Q: The site on UPF0250 protein PM1928 mixes greasy helix and strand side chains with charged groups and a polar loop. How can a 64-residue, two-helix minibinder cover the greasy parts while satisfying the polar ones?

The target is: MPQAKLKDLLEFPCAFTFKVVGANRADLIDDVVVVVQKYAKGDYNPRQQLSSKGTYNSVSIDIIAEHIEQVEVLYVELAKIDGVRMVL

The starting binder is: MSEEEVELLIELFKKRADEGLDRIVEEGKKNGDPNWREEYEELRELLAQMFKDMMEELKEEQNQ

Predicted structure:
């Protein structure tokens, strides 16, 4: 159970980076920021990288995680964004 | 970051990437998408680059 292990090993507060991979939608990066802002603080530094043929977009975003519950809820909520295929 | 934390982050990345790739293949085959193999390979390439970038970031932290 990866989240149980992560809770045991991370020392909070800590920097944490989410990587959100989805369809190449123009709004994806903004949608990611909106979701993250609901649950966490940080210098988010949102950034994106297109796959070689442009089918996929990877959005990376940084937070300051104060509790494991923030990490857990963000994995769930980021996955709900339209066009998201995985959250890493 | 401790070695244990680094190892866990690597394990989680690989596990989630593999699960996502499996879903892409399953959906492509189920829907009869003629391009599913090309899209799978493109996604695998992206994930490999993302993994490489993560490892470089962790290496930089160790050198500071």

A: Each variant probes that problem against the working design, the best so far. All structures and outcomes here are predictions, not measurements.

Q: Binder L8 rests on target K5, L6 and L9, while binder E11 has no steady partner. Is it correct that L8M/E11Q outperforms the starting design?

A: No, predicted performance is on par, so the start stays. M8 meets the same residues and Q11 remains unengaged.

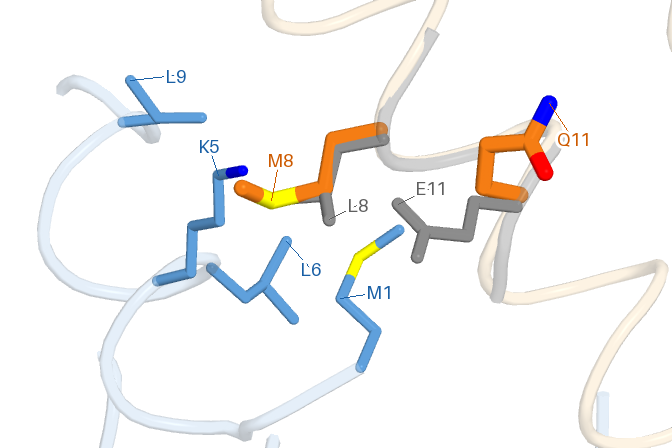
L8M/E11Q near target K5, L6 and L9, with old side chains gray, new ones orange and target residues blue. These views use one predicted model apiece and draw its polar contacts as dashes; some don't hold up in repeat predictions, and the text doesn't count them.

Q: Binder L9 grazes target L6 and F16, and binder E39 lies against target T55. Does L9M/E39K make a better binder?

A: Yes, in the prediction, and it becomes the working design. M9 settles onto target F16, while K39 only brushes target T55 and Y56. Flexible methionine may reach the ring better, though neither mutation is isolated.

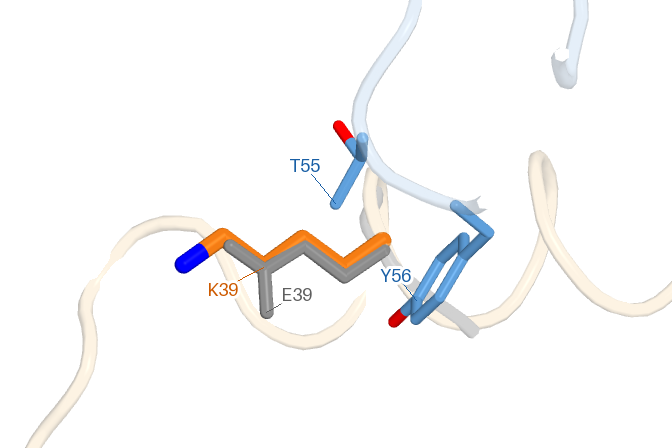
E39K beside target T55 and Y56.

Q: Summarise the consequence of E5F/I24W/E45Q. The old residues respectively touch target L9, touch R85 and hydrogen-bond to S52.

A: Reduced predicted binding. F5 adds target L6 and L10, W24 hydrogen-bonds to target Y56, and Q45 retains its bond. These contacts do not explain the decline.

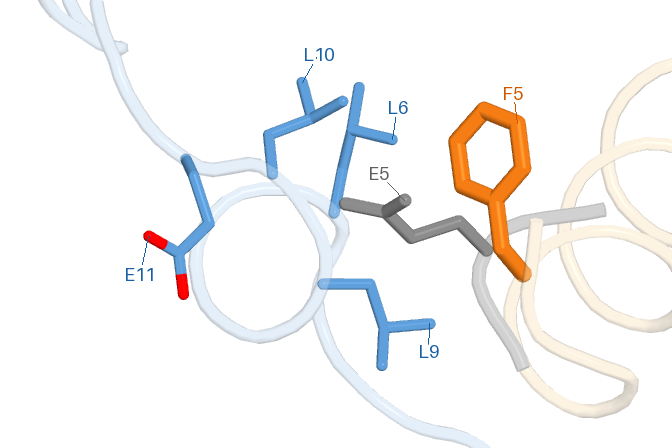
E5F near target L6, L9 and L10.

Q: K14R/G32I/E38A changes residues without lasting target contacts. Does it outperform the working design?

A: No, it is predicted to underperform. The replacements also lack steady partners. Perhaps the binder's loop needs glycine's backbone freedom, which branched isoleucine restricts.

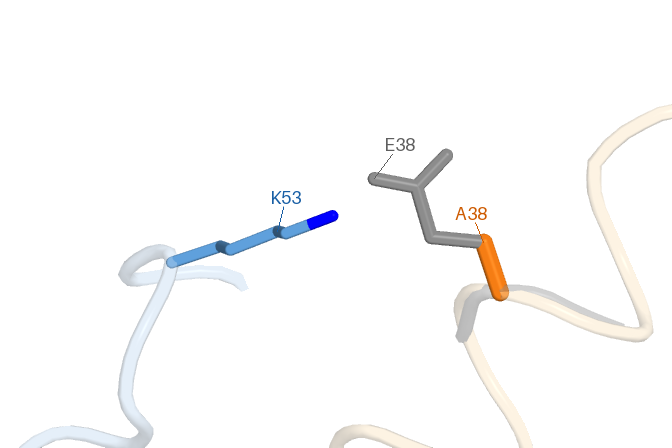
E38A near target K53.

Q: Binder L43, E45 and L47 meet target Y56, S52 and M86, respectively. Does L43V/E45R/L47M improve the binder?

A: No, it is predicted to be far worse. Those contacts persist, and M47 adds target L88, so the cause is unclear. Shorter valine might fill the interface less snugly.

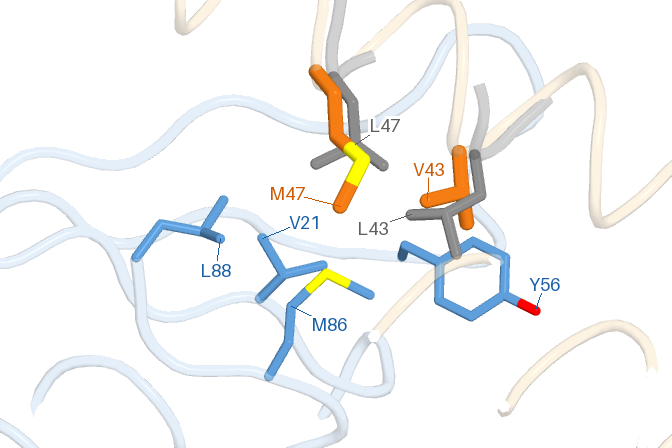
L43V/L47M among target V21, Y56, M86 and L88.

Q: What follows from I24Y/L43M/M50Q? Binder I24 touches target R85, L43 touches target Y56, and M50 spans target K19, V21 and S58.

A: Weaker modelled binding. Y24 hydrogen-bonds to target Y56, and M43 adds target V21 and M86. Q50 leaves target V21 and bonds to target Q49 and S58. The new bonds may not repay the cost of stripping water from polar groups.

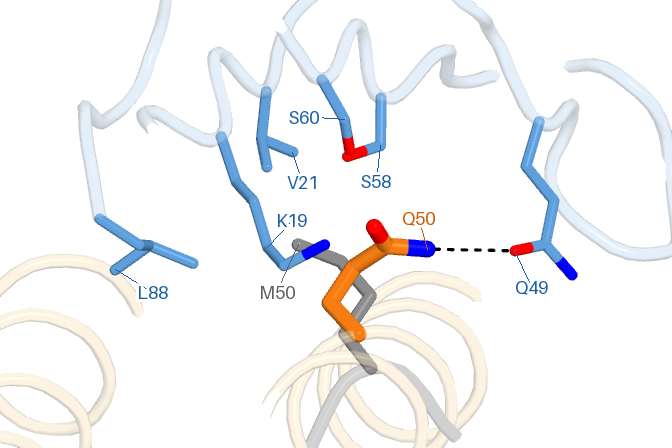
M50Q near target K19, V21, Q49 and S58.

Q: Binder E5 and L43 contact target L9 and Y56, while binder G20 skims target M86. Is it fair to say E5L/G20Q/L43Y beats the working design?

A: No, it is expected to underperform. L5 adds target L10, and Q20 and Y43 both reach target R85. However, binder R16 and R23 lose their hydrogen bonds to target Y75 and the R85 backbone, suggesting that added bulk displaces neighbours.

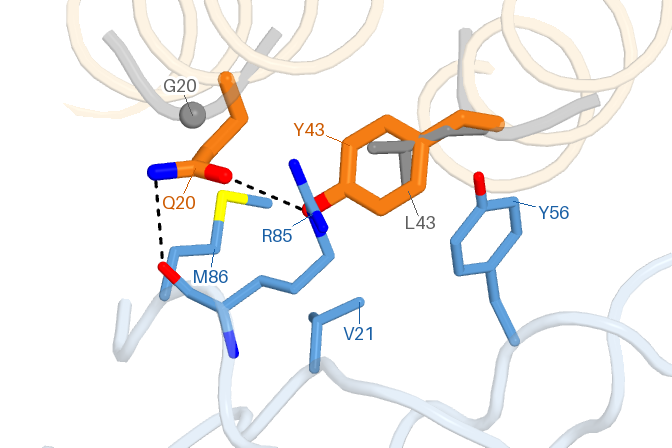
L43Y/G20Q with target V21, Y56, R85 and M86.

Q: Binder I24 leans on target R85. Binder E42 hydrogen-bonds to target S51, T55 and the backbone of K53, G54 and T55. Does I24Y/E42Y make a better binder?

A: No, a far worse one by prediction, with no reliable bound arrangement. The earlier variant containing I24Y still docks, so suspicion falls on E42Y: tyrosine cannot reproduce a carboxylate's compact web of hydrogen bonds.

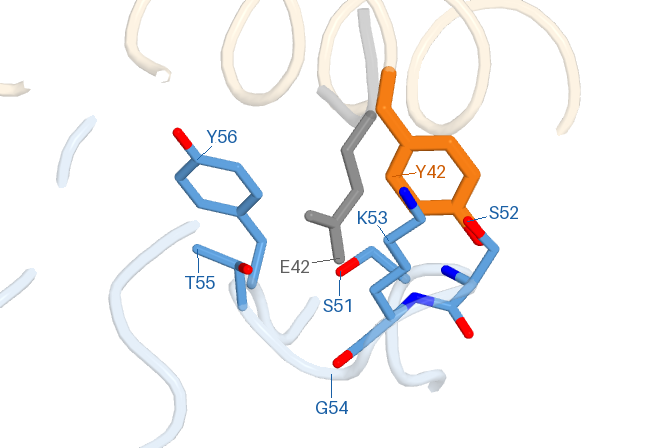
E42Y laid onto the earlier design's pose, beside target S51 through Y56.

Q: Summarise the effect of E5D/E45G/L46F. Binder E5 touches target L9, E45 bonds to target S52, and L46 covers target Q49, S51 and S58.

A: Reduced computed binding. D5 keeps its partner and F46 touches more of the target, but G45 loses the hydrogen bond. That loss, or glycine's tendency to loosen helices, may outweigh the extra packing.

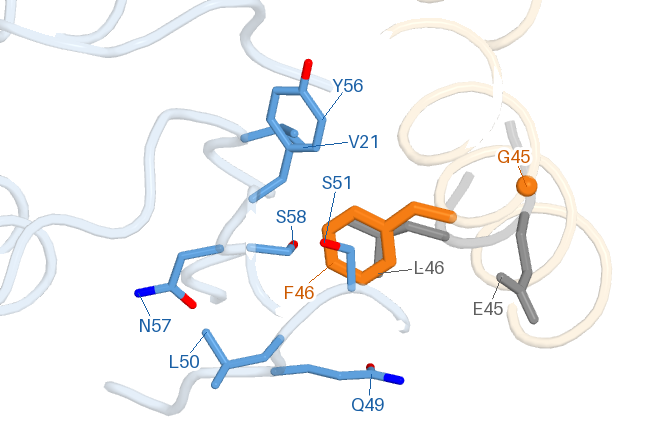
L46F/E45G near target Q49, S51, Y56 and S58.

Q: Binder A17 and G20 lightly touch target M86, with A17 also brushing target L88. Does A17I/G20Y outperform the working design?

A: No, it falls far behind in the prediction. Both replacements press on target L88, and Y20 also meets target R85 and M86, while binder R23 loses its backbone bond. Large side chains here probably hinder the helix's close approach.

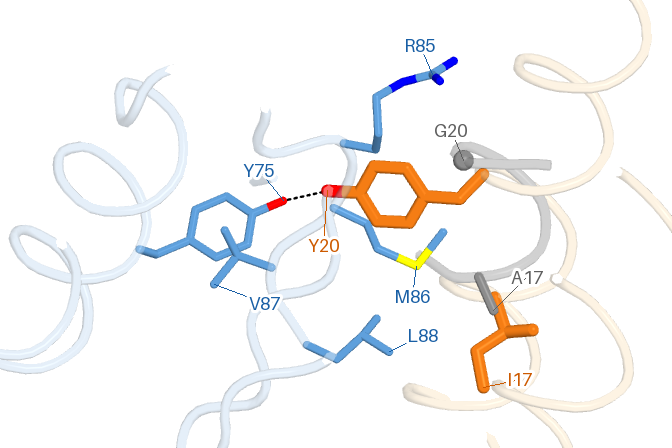
G20Y/A17I beside target R85, M86 and L88.

Q: Binder L12 contacts target L6, I24 contacts target R85, and M50 covers target K19, V21 and S58. Does L12I/I24F/M50V improve the binder?

A: Yes, predicted binding improves, making this the working design. I12 adds target K5, F24 adds target Y56, and V50 keeps only target K19. Binder R16 loses its bond to target Y75. Phenylalanine may suit the target's Y56 ring and flat R85 group, but the credit belongs to the combination.

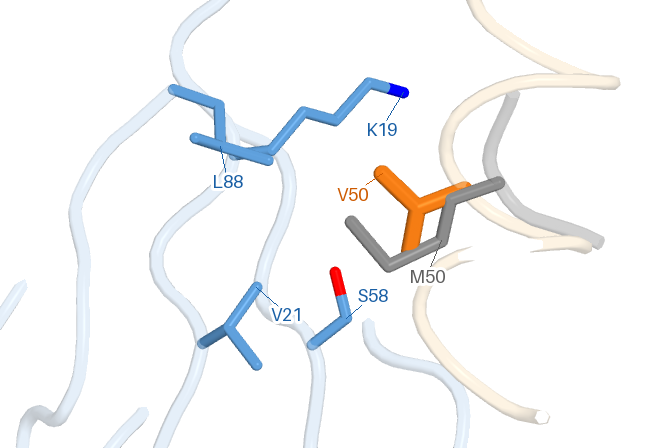
M50V near target K19, V21 and S58.

Q: What does K15R/A48G do? Binder K15 grazes target Q3, and A48 has no stable contact.

A: Predicted binding is essentially unaltered, so neither is kept. R15 rests more fully on target Q3, apparently with little consequence, and G48 stays unengaged.

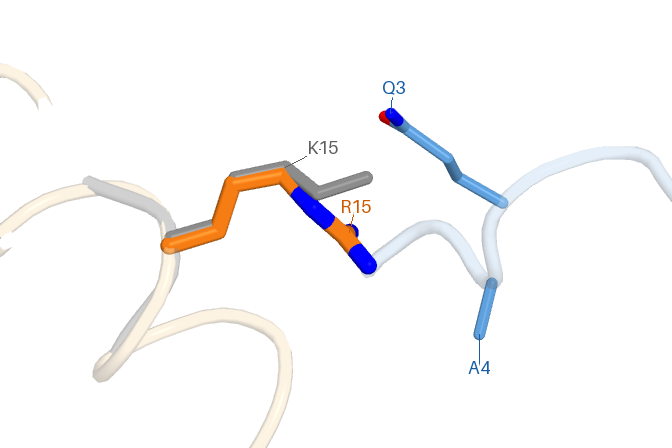
K15R beside target Q3 and A4.

Q: Binder E42 holds the target's S51 to T55 loop, and binder M54 touches target K19. Is it correct that E42Q/M54E outperforms the working design?

A: No, it underperforms in the model. E54 gains a salt bridge to target K19, but Q42's only remaining hydrogen bond is to target S51. An amide probably serves the loop's donors less well than a charged carboxylate.

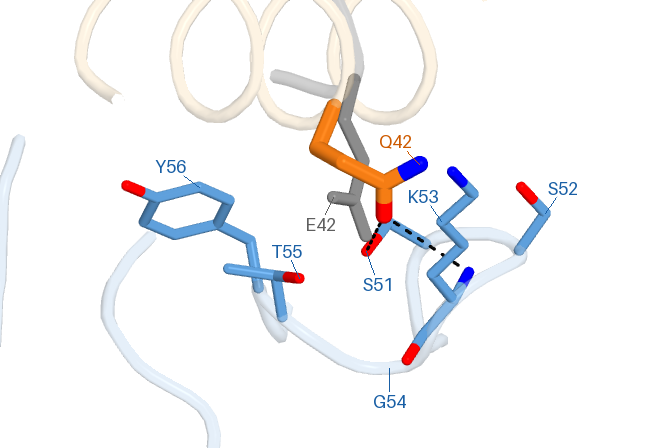
E42Q beside target S51 through Y56.

Q: Binder K15 skims target Q3, and binder Q49 meets the target's own Q49. Does K15R/Q49E make a better binder?

A: No, the prediction is about the same, and the working design stays. Both replacements only graze those partners, suggesting peripheral roles.

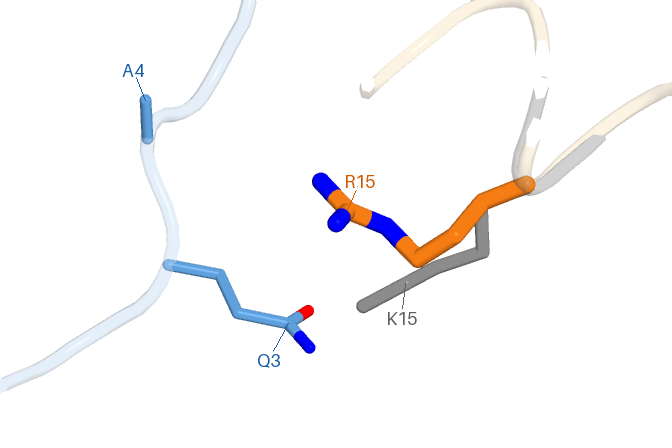
K15R near target Q3 and A4.

Q: Summarise E38A/M55K. Binder E38 now forms a salt bridge with target K53, while M55 lacks a steady partner.

A: Little change in expected binding, so it is not adopted. Neither replacement engages the target, and binder R23 loses its backbone bond. The bridge may be worth little because water competes for the charges.

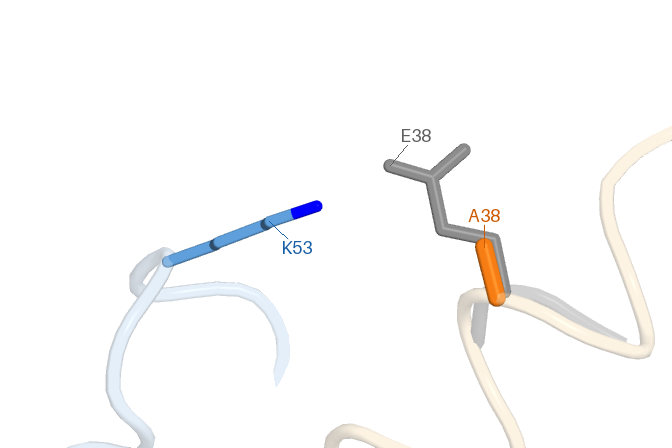
E38A beside target K53.

Q: Binder K15 brushes target Q3, R23 bonds to the target's R85 backbone, and binder E61 is unpartnered. Does K15R/R23A/E61R outperform the working design?

A: No, computed performance is on par. A23 loses the bond, which seems dispensable. R15 skims target Q3 and A4, and R61 skims target A15, F16 and T17.

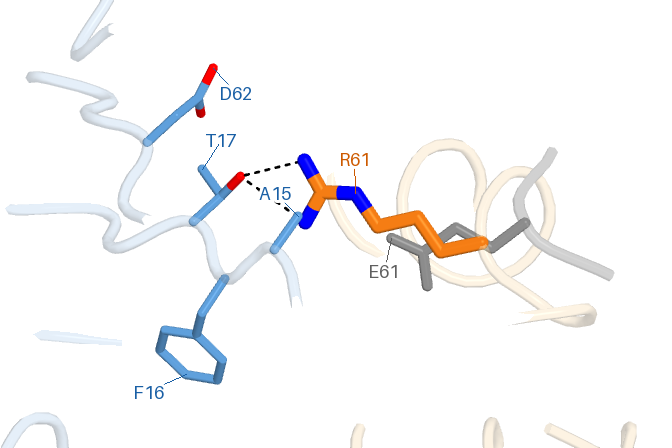
E61R near target A15, F16 and T17.

Q: Which design comes out best overall?

A: The one carrying L9M/L12I/I24F/E39K/M50V, with a confidently modelled interface and better predicted binding than the start: MSEEEVELMIEIFKKRADEGLDRFVEEGKKNGDPNWREKYEELRELLAQVFKDMMEELKEEQNQ

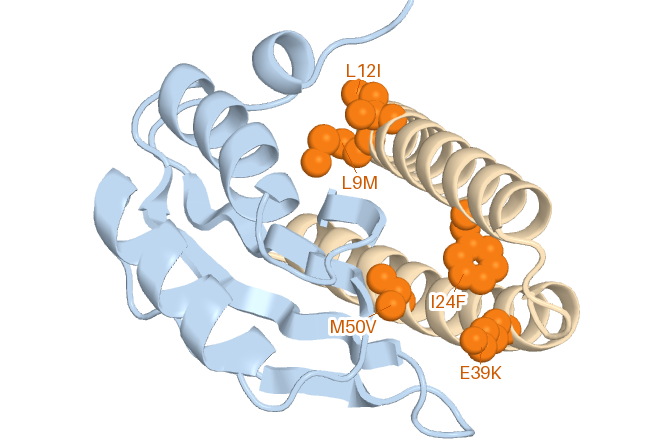
The final complex, with the target pale blue, the binder pale orange and side chains differing from the start as orange spheres.

Q: What does this target want from a binder?

A: The predictions favor glutamate at binder position 42, accepting hydrogen bonds from the target's S51 to T55 loop. Elsewhere they favor fitted hydrophobic side chains. Binder L8, M9, I12 and F13 cover the patch around target L6 and L9, while binder F24, L43, L46 and L47 cover the region of target V21, Y56 and M86. Binder V50 meets target K19, and binder E27 and E57 pair with target R85 and K19, though those salt bridges go untested.

Because mutations come in groups, individual lessons remain inferences. The predictions favor keeping binder positions 17 and 20 small, leucine at 43 and glycine at 32, and avoiding glycine at 45, glutamine at 50 and bulk added merely to touch more of the target.